A cysteine on a loop just ahead of a helix is the landmark of this site, the first of the Cys-x-x-Cys pair typical of metal-binding domains. The target is a heavy-metal-associated domain-containing protein from Pseudomonadota, and the design is a helical minibinder of 64 residues. All structures and outcomes here are computed, so each change in binding is a prediction that has not been measured.

Target sequence: MLRMFLLLNALLALTGCDAGGPEATSQIAPQAVARTVEIELSVPGMTCPACPITVRKALEAVPGVGAVEVDFDHKTARVRYDPDRATPEQLLQATANAGYPAQPVLANRTGESP

Starting binder: SPKREREYVEYMERFLKWYEEKGPGDPEAMRQFQILYEELRKVNPEKAEEYKKKAEEIERKAQQ

Here is the predicted structure of the unmutated complex.
């Protein structure tokens, strides 16, 4: 009984590891099919002619960012990135760290409730 | 690249228009100009120098 109980616990410990423990659910993009996704950021602090350059460089420095297109007139930035390597939160942090806090343009997808 | 040069020329043109209208006393203006100048100089140094001279002329006129 003691040896059988110990073997059962050891076996469960080996197989129990996969029971939702070490799964990195933060990487919900298993579809490597989408090599890049695109997000549009609102950057209202881009009120100066040099601001677009600073914002673009900050976003391009994020690992996994492929392309950045900045629209100074609309105060927006379009970012194409690898969702396995970068997240919207990292993009927002990069612009905030550069002095240009940003928000996603897709507010209707932010879970706004009635 | 030619697309990047056009963007930087446009940003510099907008800067100079704003700078002339607001005046050169803003310390953020010099920092902004330096960013625009350094980036444009990498792709078109002659045009960057032209804009530098324009900015200096605007500054001189504002100090009169």
């Amino acid at each position: 009984m003691l040896r059988m109980f110990l073997l059962l616990n050891a076996l469960l410990a080996l197989t129990g590891c996969d029971a939702g423990g070490p799964e990195a659910t933060s990487q919900i993009a298993p579809q490597a099919v989408a090599r890049t996704v695109e997000i549009e950021l609102s950057v209202p602090g881009m009120t100066c002619p040099a601001c677009p350059i600073t914002v673009r460089k900050a976003l391009e420095a994020v690992p996994g960012v492929g392309a950045v297109e900045v629209d100074f007139d609309h105060k927006t930035a379009r970012v194409r990135y690898d969702p396995d390597r970068a997240t919207p939160e990292q993009l927002l942090q990069a612009t905030a760290n550069a002095g240009y806090p940003a928000q996603p343009v897709l507010a209707n997808r932010t879970g706004e409730s009635p | 690249s030619p697309k990047r040069e056009r963007e930087y020329v446009e940003y510099m043109e907008r800067f100079l228009k704003w700078y002339e209208e607001k005046g050169p006393g803003d310390p953020e203006a010099m920092r902004q100009f330096q960013i625009l100048y350094e980036e444009l100089r990498k792709v078109n140094p002659e045009k960057a120098e032209e804009y530098k001279k324009k900015a200096e002329e605007i500054e001189r006129k504002a100090q009169q």

The binder's first helix lays Tyr8, Tyr11, Arg14 and Phe15 against a target surface made of Pro49, Pro52, Ile53 and Phe72. Its second helix brings Gln32, Ile35, Leu36 and Glu39 to the stretch from target Cys48 to Lys57. Every substitution is made in the binder, on the running best, which at first is the starting design.

The first mutant combines Y11H and E39R. Tyr11 rests on target Pro52, Ile53 and Phe72, while Glu39 lies against Ile53 and forms a salt bridge with Lys57. With both in place, predicted binding is far weaker than for the running best, and no reliable complex emerges. Histidine offers less nonpolar surface, and arginine would face a like charge, so either could be responsible.

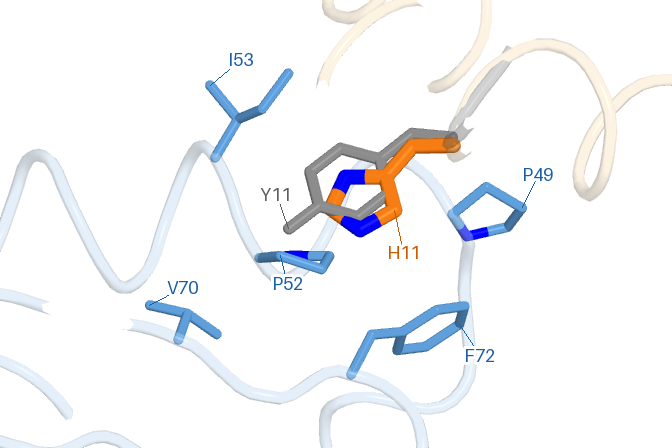
Y11H overlaid on the earlier pose near target Pro52, Ile53 and Phe72, with the old side chain gray, the new one orange and target residues blue. These views use one predicted model apiece and draw its polar contacts as dashes; a bond that most other predictions lack is treated as absent in the text.

L36Y replaces a leucine that sits against target Pro49 and Ala50. The model says it greatly weakens the interface, and the binder's placement becomes uncertain. Proline and alanine have little flexibility with which to make room, so a tyrosine ring is probably too bulky here.

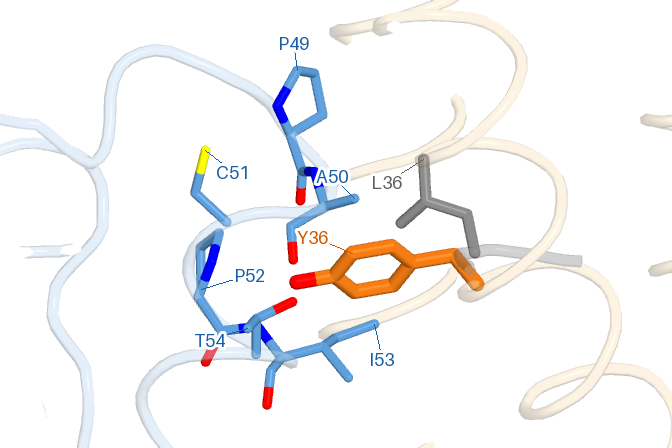
L36Y overlaid on the earlier pose, by target Pro49 and Ala50.

E38D and R41E alter two second-helix residues with no lasting target contact. The pair likely leaves complex formation about as it was, and is not kept. Neither new side chain engages the target, which may explain why even a charge reversal is tolerated.

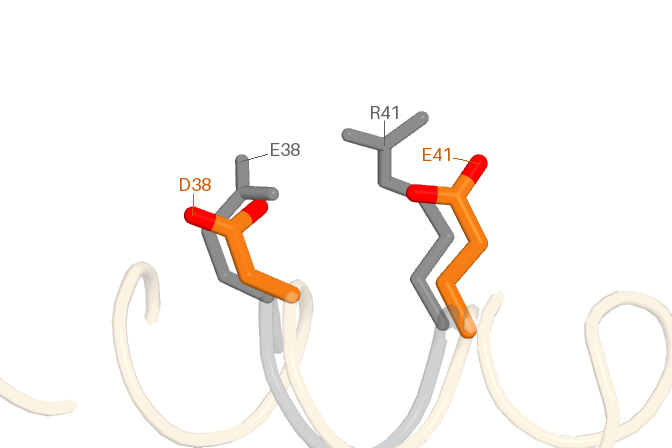
E38D and R41E, with no target residue close enough to draw.

Next come E7N and Y8Q. Glu7 sits near the like charge of target Glu69, and Tyr8 leans on target Ile53. Predicted binding holds steady, so the running best stands. Asn7 makes no persistent contact, Gln8 still reaches Ile53, and binder Glu39 gains a salt bridge to target Arg56. In this pairing, at least, position 8 can do without a ring.

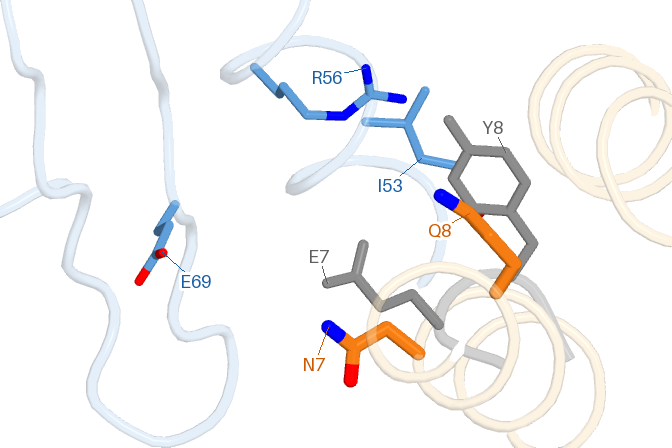
E7N and Y8Q with target Ile53, Arg56 and Glu69.

I35M changes an isoleucine nestled against target Ala50 and Ile53. This variant is predicted to bind less tightly than the running best, and it has no dependable pose. Methionine is also nonpolar, but its long, flexible chain may fit less snugly than a compact, branched one.

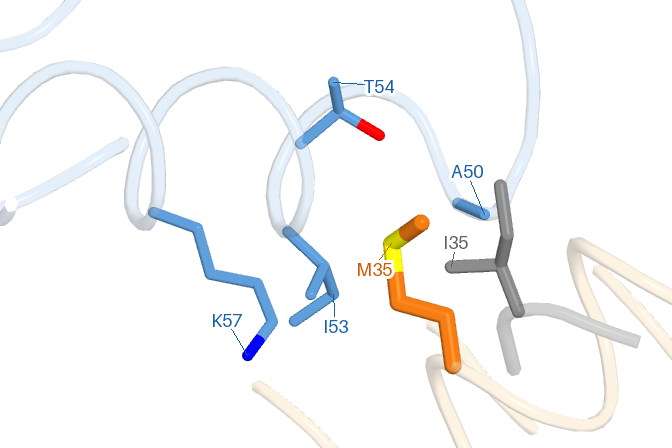
I35M beside target Ala50, Ile53, Thr54 and Lys57.

Q32N shortens a glutamine that touches target Cys48 and Ala50. The modelled interaction benefits, and this mutant becomes the running best. Asn32 keeps those contacts, adds target Cys51, and hydrogen-bonds to Thr54 and Tyr100. The binder shifts as well: its Trp18 meets target Cys48 and Pro49, its Phe15 moves from Pro49 to Ala50, and its Tyr11 and Ile35 lose Ile53 and Ala50 respectively. Removing one methylene seems to set the amide at a better distance for hydrogen bonding.

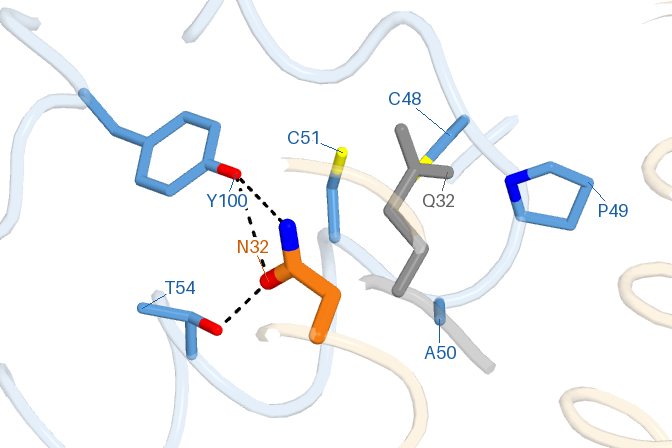
Q32N among target Cys48, Ala50, Cys51, Thr54 and Tyr100.

F33L and I35R are tried together. Phe33 only grazes target Ala50, while Ile35 now lies on Ile53 and Lys57. With these in place, predicted binding is weaker than for the running best. Leu33 remains marginal, Arg35 turns to hydrogen-bond with target Thr54, and binder Phe15 regains Pro49 as Arg14 loses Phe72. The new hydrogen bond may be poor payment for the lost nonpolar contact, though F33L could contribute too.

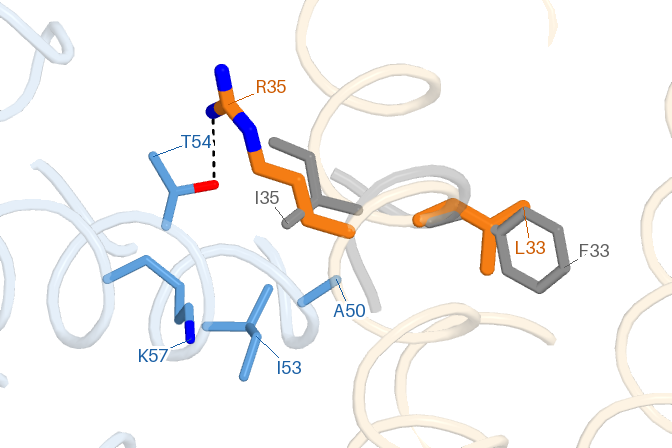
F33L and I35R near target Ala50, Ile53, Thr54 and Lys57.

Y8R and E28R replace a tyrosine on target Ile53 and a glutamate hydrogen-bonded to target Tyr100. The model says they weaken the interface severely, and it finds no convincing arrangement. Arg8 would bring positive charge near target Arg56, and Arg28 cannot accept a hydrogen bond as glutamate does. Either is a plausible cause.

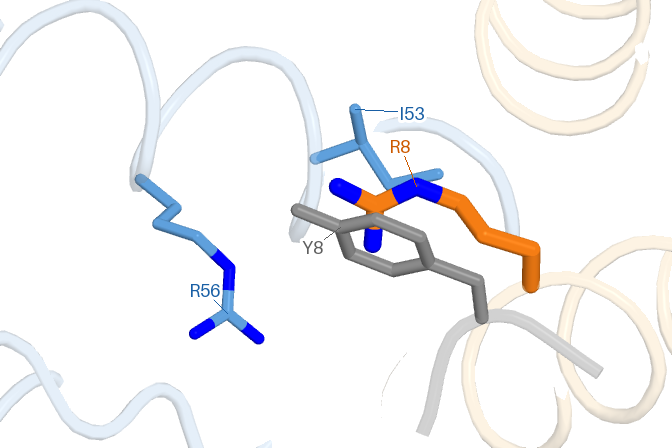
Y8R next to target Ile53 and Arg56.

Another mutant carries R14V and N32Y. Arg14 covers target Pro49 and Phe72 and pairs with Asp73, while Asn32 sits by the cysteines, bonded to Thr54 and Tyr100. The pair likely disfavors complex formation strongly, with no trustworthy pose. Valine may be too short to span the proline and phenylalanine, and tyrosine too large for the asparagine's niche.

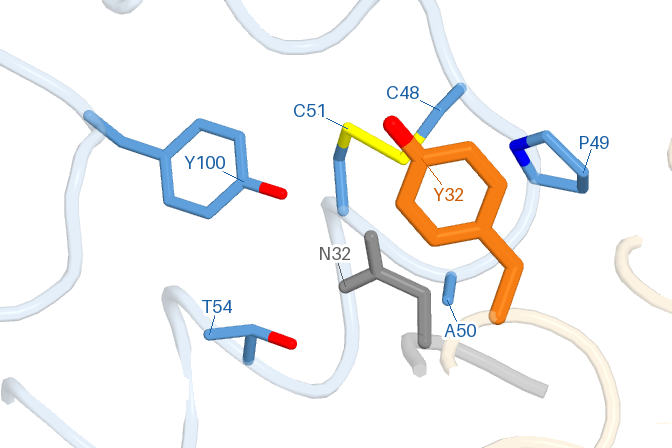
N32Y among target Cys48, Ala50, Cys51, Thr54 and Tyr100.

R14Y and L36I revisit that arginine, along with the leucine now on target Ala50 and Ile53. Predicted binding is higher, and both are carried forward. Tyr14 retains Pro49 and Phe72 without the salt bridge, and Ile36 adds Pro49 to the leucine's contacts. In the shifted pose, binder Tyr11 regains target Ile53, Phe15 returns from Ala50 to Pro49, and Asn32 hydrogen-bonds to the Ala50 backbone. Binder Trp18 leaves Cys48, and Glu28 loses Tyr100. Aromatic rings stack well on proline, so improved nonpolar packing is a reasonable explanation, but the credit cannot be divided.

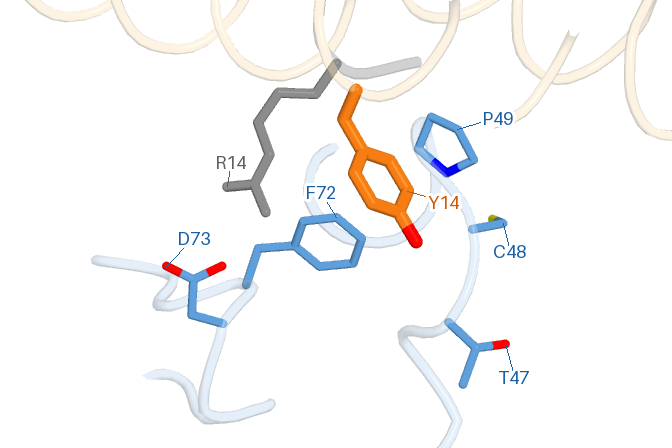
R14Y with target Pro49, Phe72 and Asp73.

F15V and I35L change the ring on target Pro49 and the isoleucine on Ala50 and Ile53. This variant is expected to bind far less tightly than the running best, and its position on the target is unresolved. Valine probably leaves a gap over the proline, while leucine, though the same size as isoleucine, branches at a different carbon.

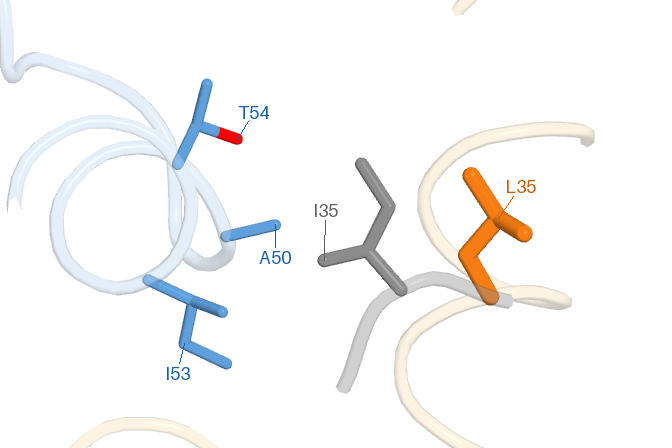
I35L overlaid on the earlier pose, by target Ala50, Ile53 and Thr54.

E7V and I36V follow. Glu7 now forms a salt bridge with target Arg56, and Ile36 touches Pro49, Ala50 and Ile53. The modelled interaction suffers badly, leaving no well-defined complex. Losing the bridge or trimming a carbon from a central contact could each matter. Recall, though, that E7N was tolerated alongside Y8Q in the starting design, where Glu7 lacked this bridge.

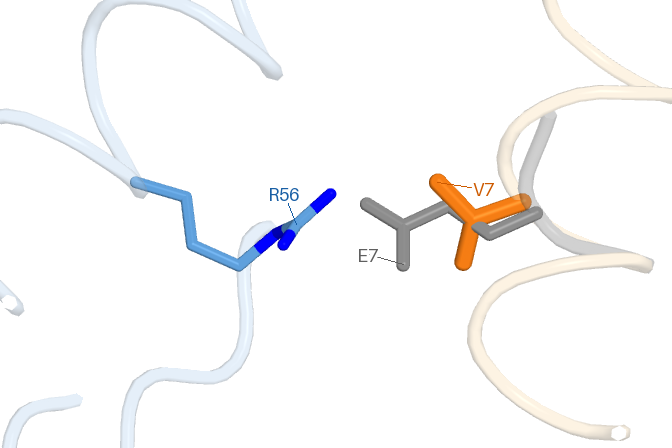
E7V overlaid on the earlier pose, beside target Arg56.

E7M and Y8R remove the same bridge and a tyrosine that now both leans on target Ile53 and hydrogen-bonds to Arg56. With them in place, predicted binding is much weaker, and the pose is unreliable. Arg56 would lose its partners and gain a positive neighbor. Both mutants containing Y8R fare poorly, but neither tests it alone.

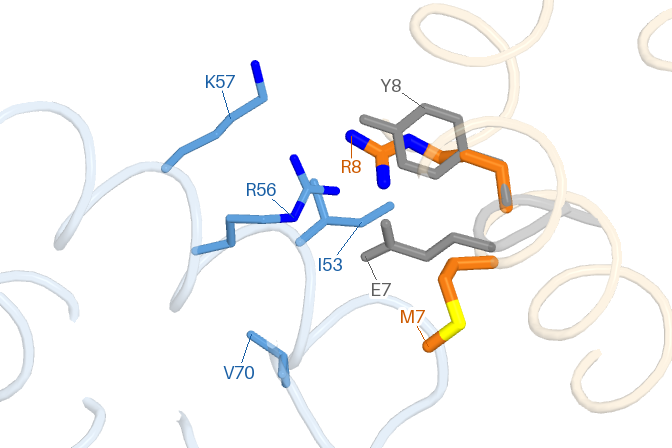
E7M and Y8R overlaid on the earlier pose, near target Ile53, Arg56 and Lys57.

Y19M and E38D involve residues with no sustained contact with the target. The model says they strengthen the interface, and both join the running best. Neither Met19 nor Asp38 engages the target, so the contacts do not explain the gain. E38D appeared earlier in a neutral pair, but its different partner and background prevent us from crediting Y19M.

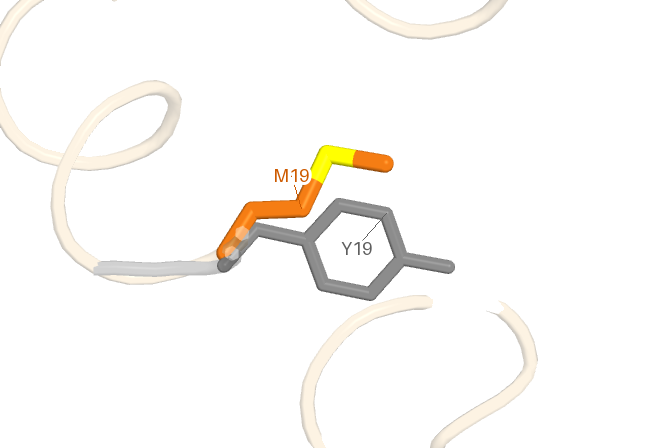
Y19M, with no target residue near enough to show.

Y8L and Q34V replace the tyrosine that meets target Ile53 and Arg56, and a glutamine with no regular contact. They likely disfavor complex formation by a wide margin, and no credible pose results. Leucine cannot hydrogen-bond to Arg56, and the earlier tolerance of glutamine hints that a neutral polar tip suits position 8. Valine is also a poor helix former, so Q34V may share responsibility.

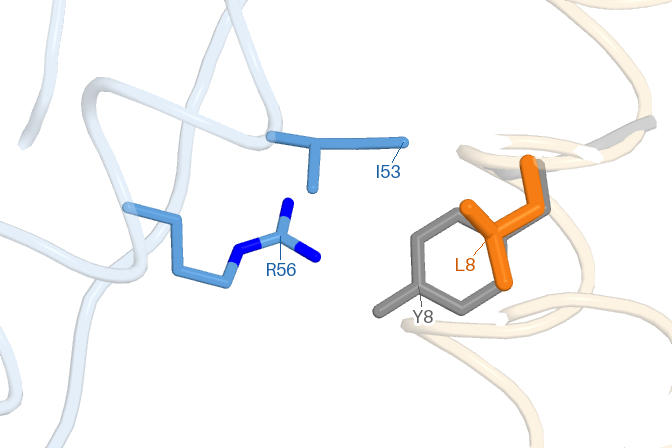
Y8L overlaid on the earlier pose, by target Ile53 and Arg56.

I35A and E39D shorten the isoleucine on target Ala50 and Ile53 and the glutamate that touches Ile53 and pairs with Lys57. Predicted binding is far lower, and the binder finds no settled position. Alanine would give up much of the nonpolar contact, while aspartate keeps the charge but may lack the reach.

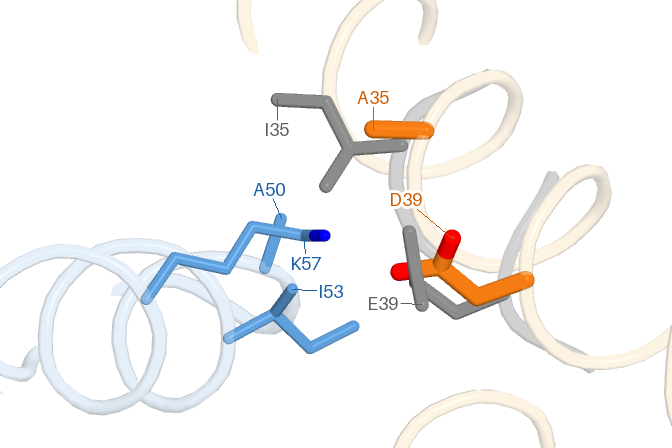
I35A and E39D overlaid on the earlier pose, with target Ala50, Ile53 and Lys57.

G25D falls in a binder loop and A29V in the second helix, and neither original residue holds a target contact. This variant is predicted to bind more tightly and becomes the running best. The new residues form no lasting contact either. An effect on the binder's own shape is possible, but the interface offers no explanation.

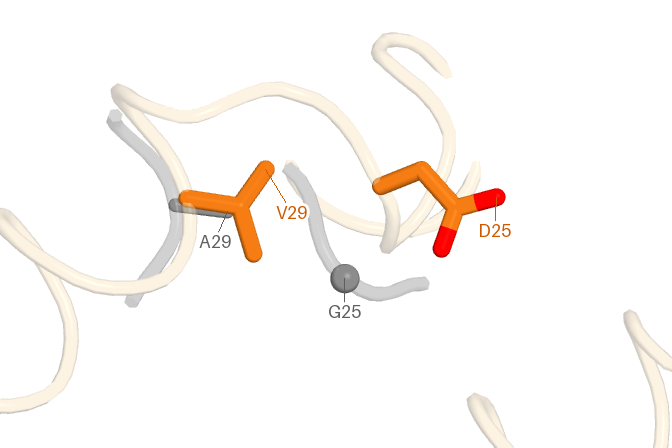
G25D and A29V, with no target residue within drawing range.

R4H and Y11W alter the first helix. Arg4 lies against target Arg56, despite their like charges, and hydrogen-bonds to the Val68 backbone, while Tyr11 covers Pro52 and Ile53. The modelled interaction suffers greatly, and the mutant is set aside. His4 still touches Arg56 but loses the hydrogen bond, and Trp11 adds Arg56 to the tyrosine's contacts. The pose shifts, and binder Lys3 loses its salt bridge to target Glu69. The larger ring may displace the helix, or the backbone bond may be missed.

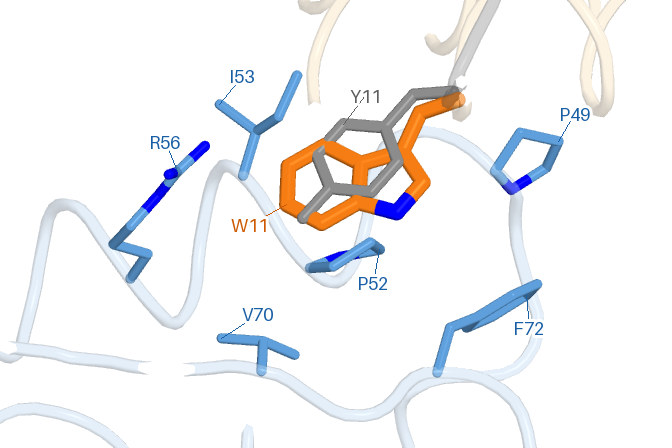
Y11W near target Pro52, Ile53 and Arg56, with the old binder overlaid on the new pose.

The best design overall carries R14Y, Y19M, G25D, A29V, Q32N, L36I and E38D. It is predicted to bind far better than the starting design, with a confidently modelled interface.

Final binder: SPKREREYVEYMEYFLKWMEEKGPDDPEVMRNFQIIYDELRKVNPEKAEEYKKKAEEIERKAQQ

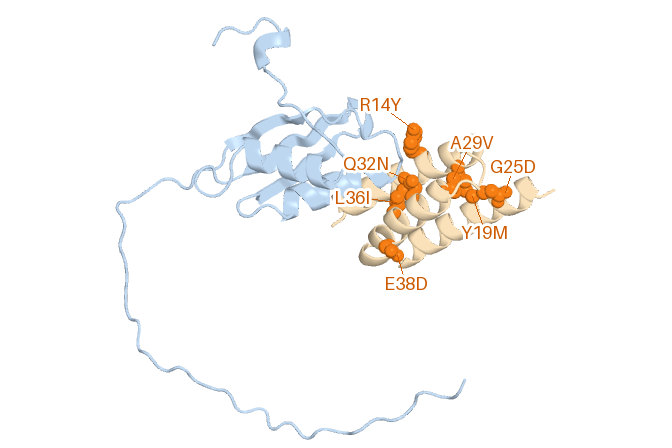
The final complex, with the target pale blue, the binder pale orange and side chains that differ from the start as orange spheres.

For this target, the predictions favor close nonpolar cover of Pro49, Ala50, Pro52 and Ile53. On the binder's first helix, that means aromatic rings: Tyr11 on Pro52 and Ile53, Tyr14 on Pro49 and Phe72, and Phe15 and Trp18 on Pro49. On the second, it means isoleucines at 35 and 36, and the short amide of Asn32 beside target Cys48, bonded to the Ala50 backbone. Around this core, the favored design keeps binder Glu39 paired with target Lys57, Lys3 paired with Glu69, Arg4 bonded to the Val68 backbone, and Tyr8 on Ile53.

The predictions argue most directly against tyrosine at binder position 36 and methionine at 35, since each is tested alone. Paired substitutions also caution against shrinking the core side chains, enlarging positions 11 or 32, and placing new positive charge near target Arg56 and Lys57. Positions away from the interface remain worth exploring, because predicted binding can improve there without any new contact.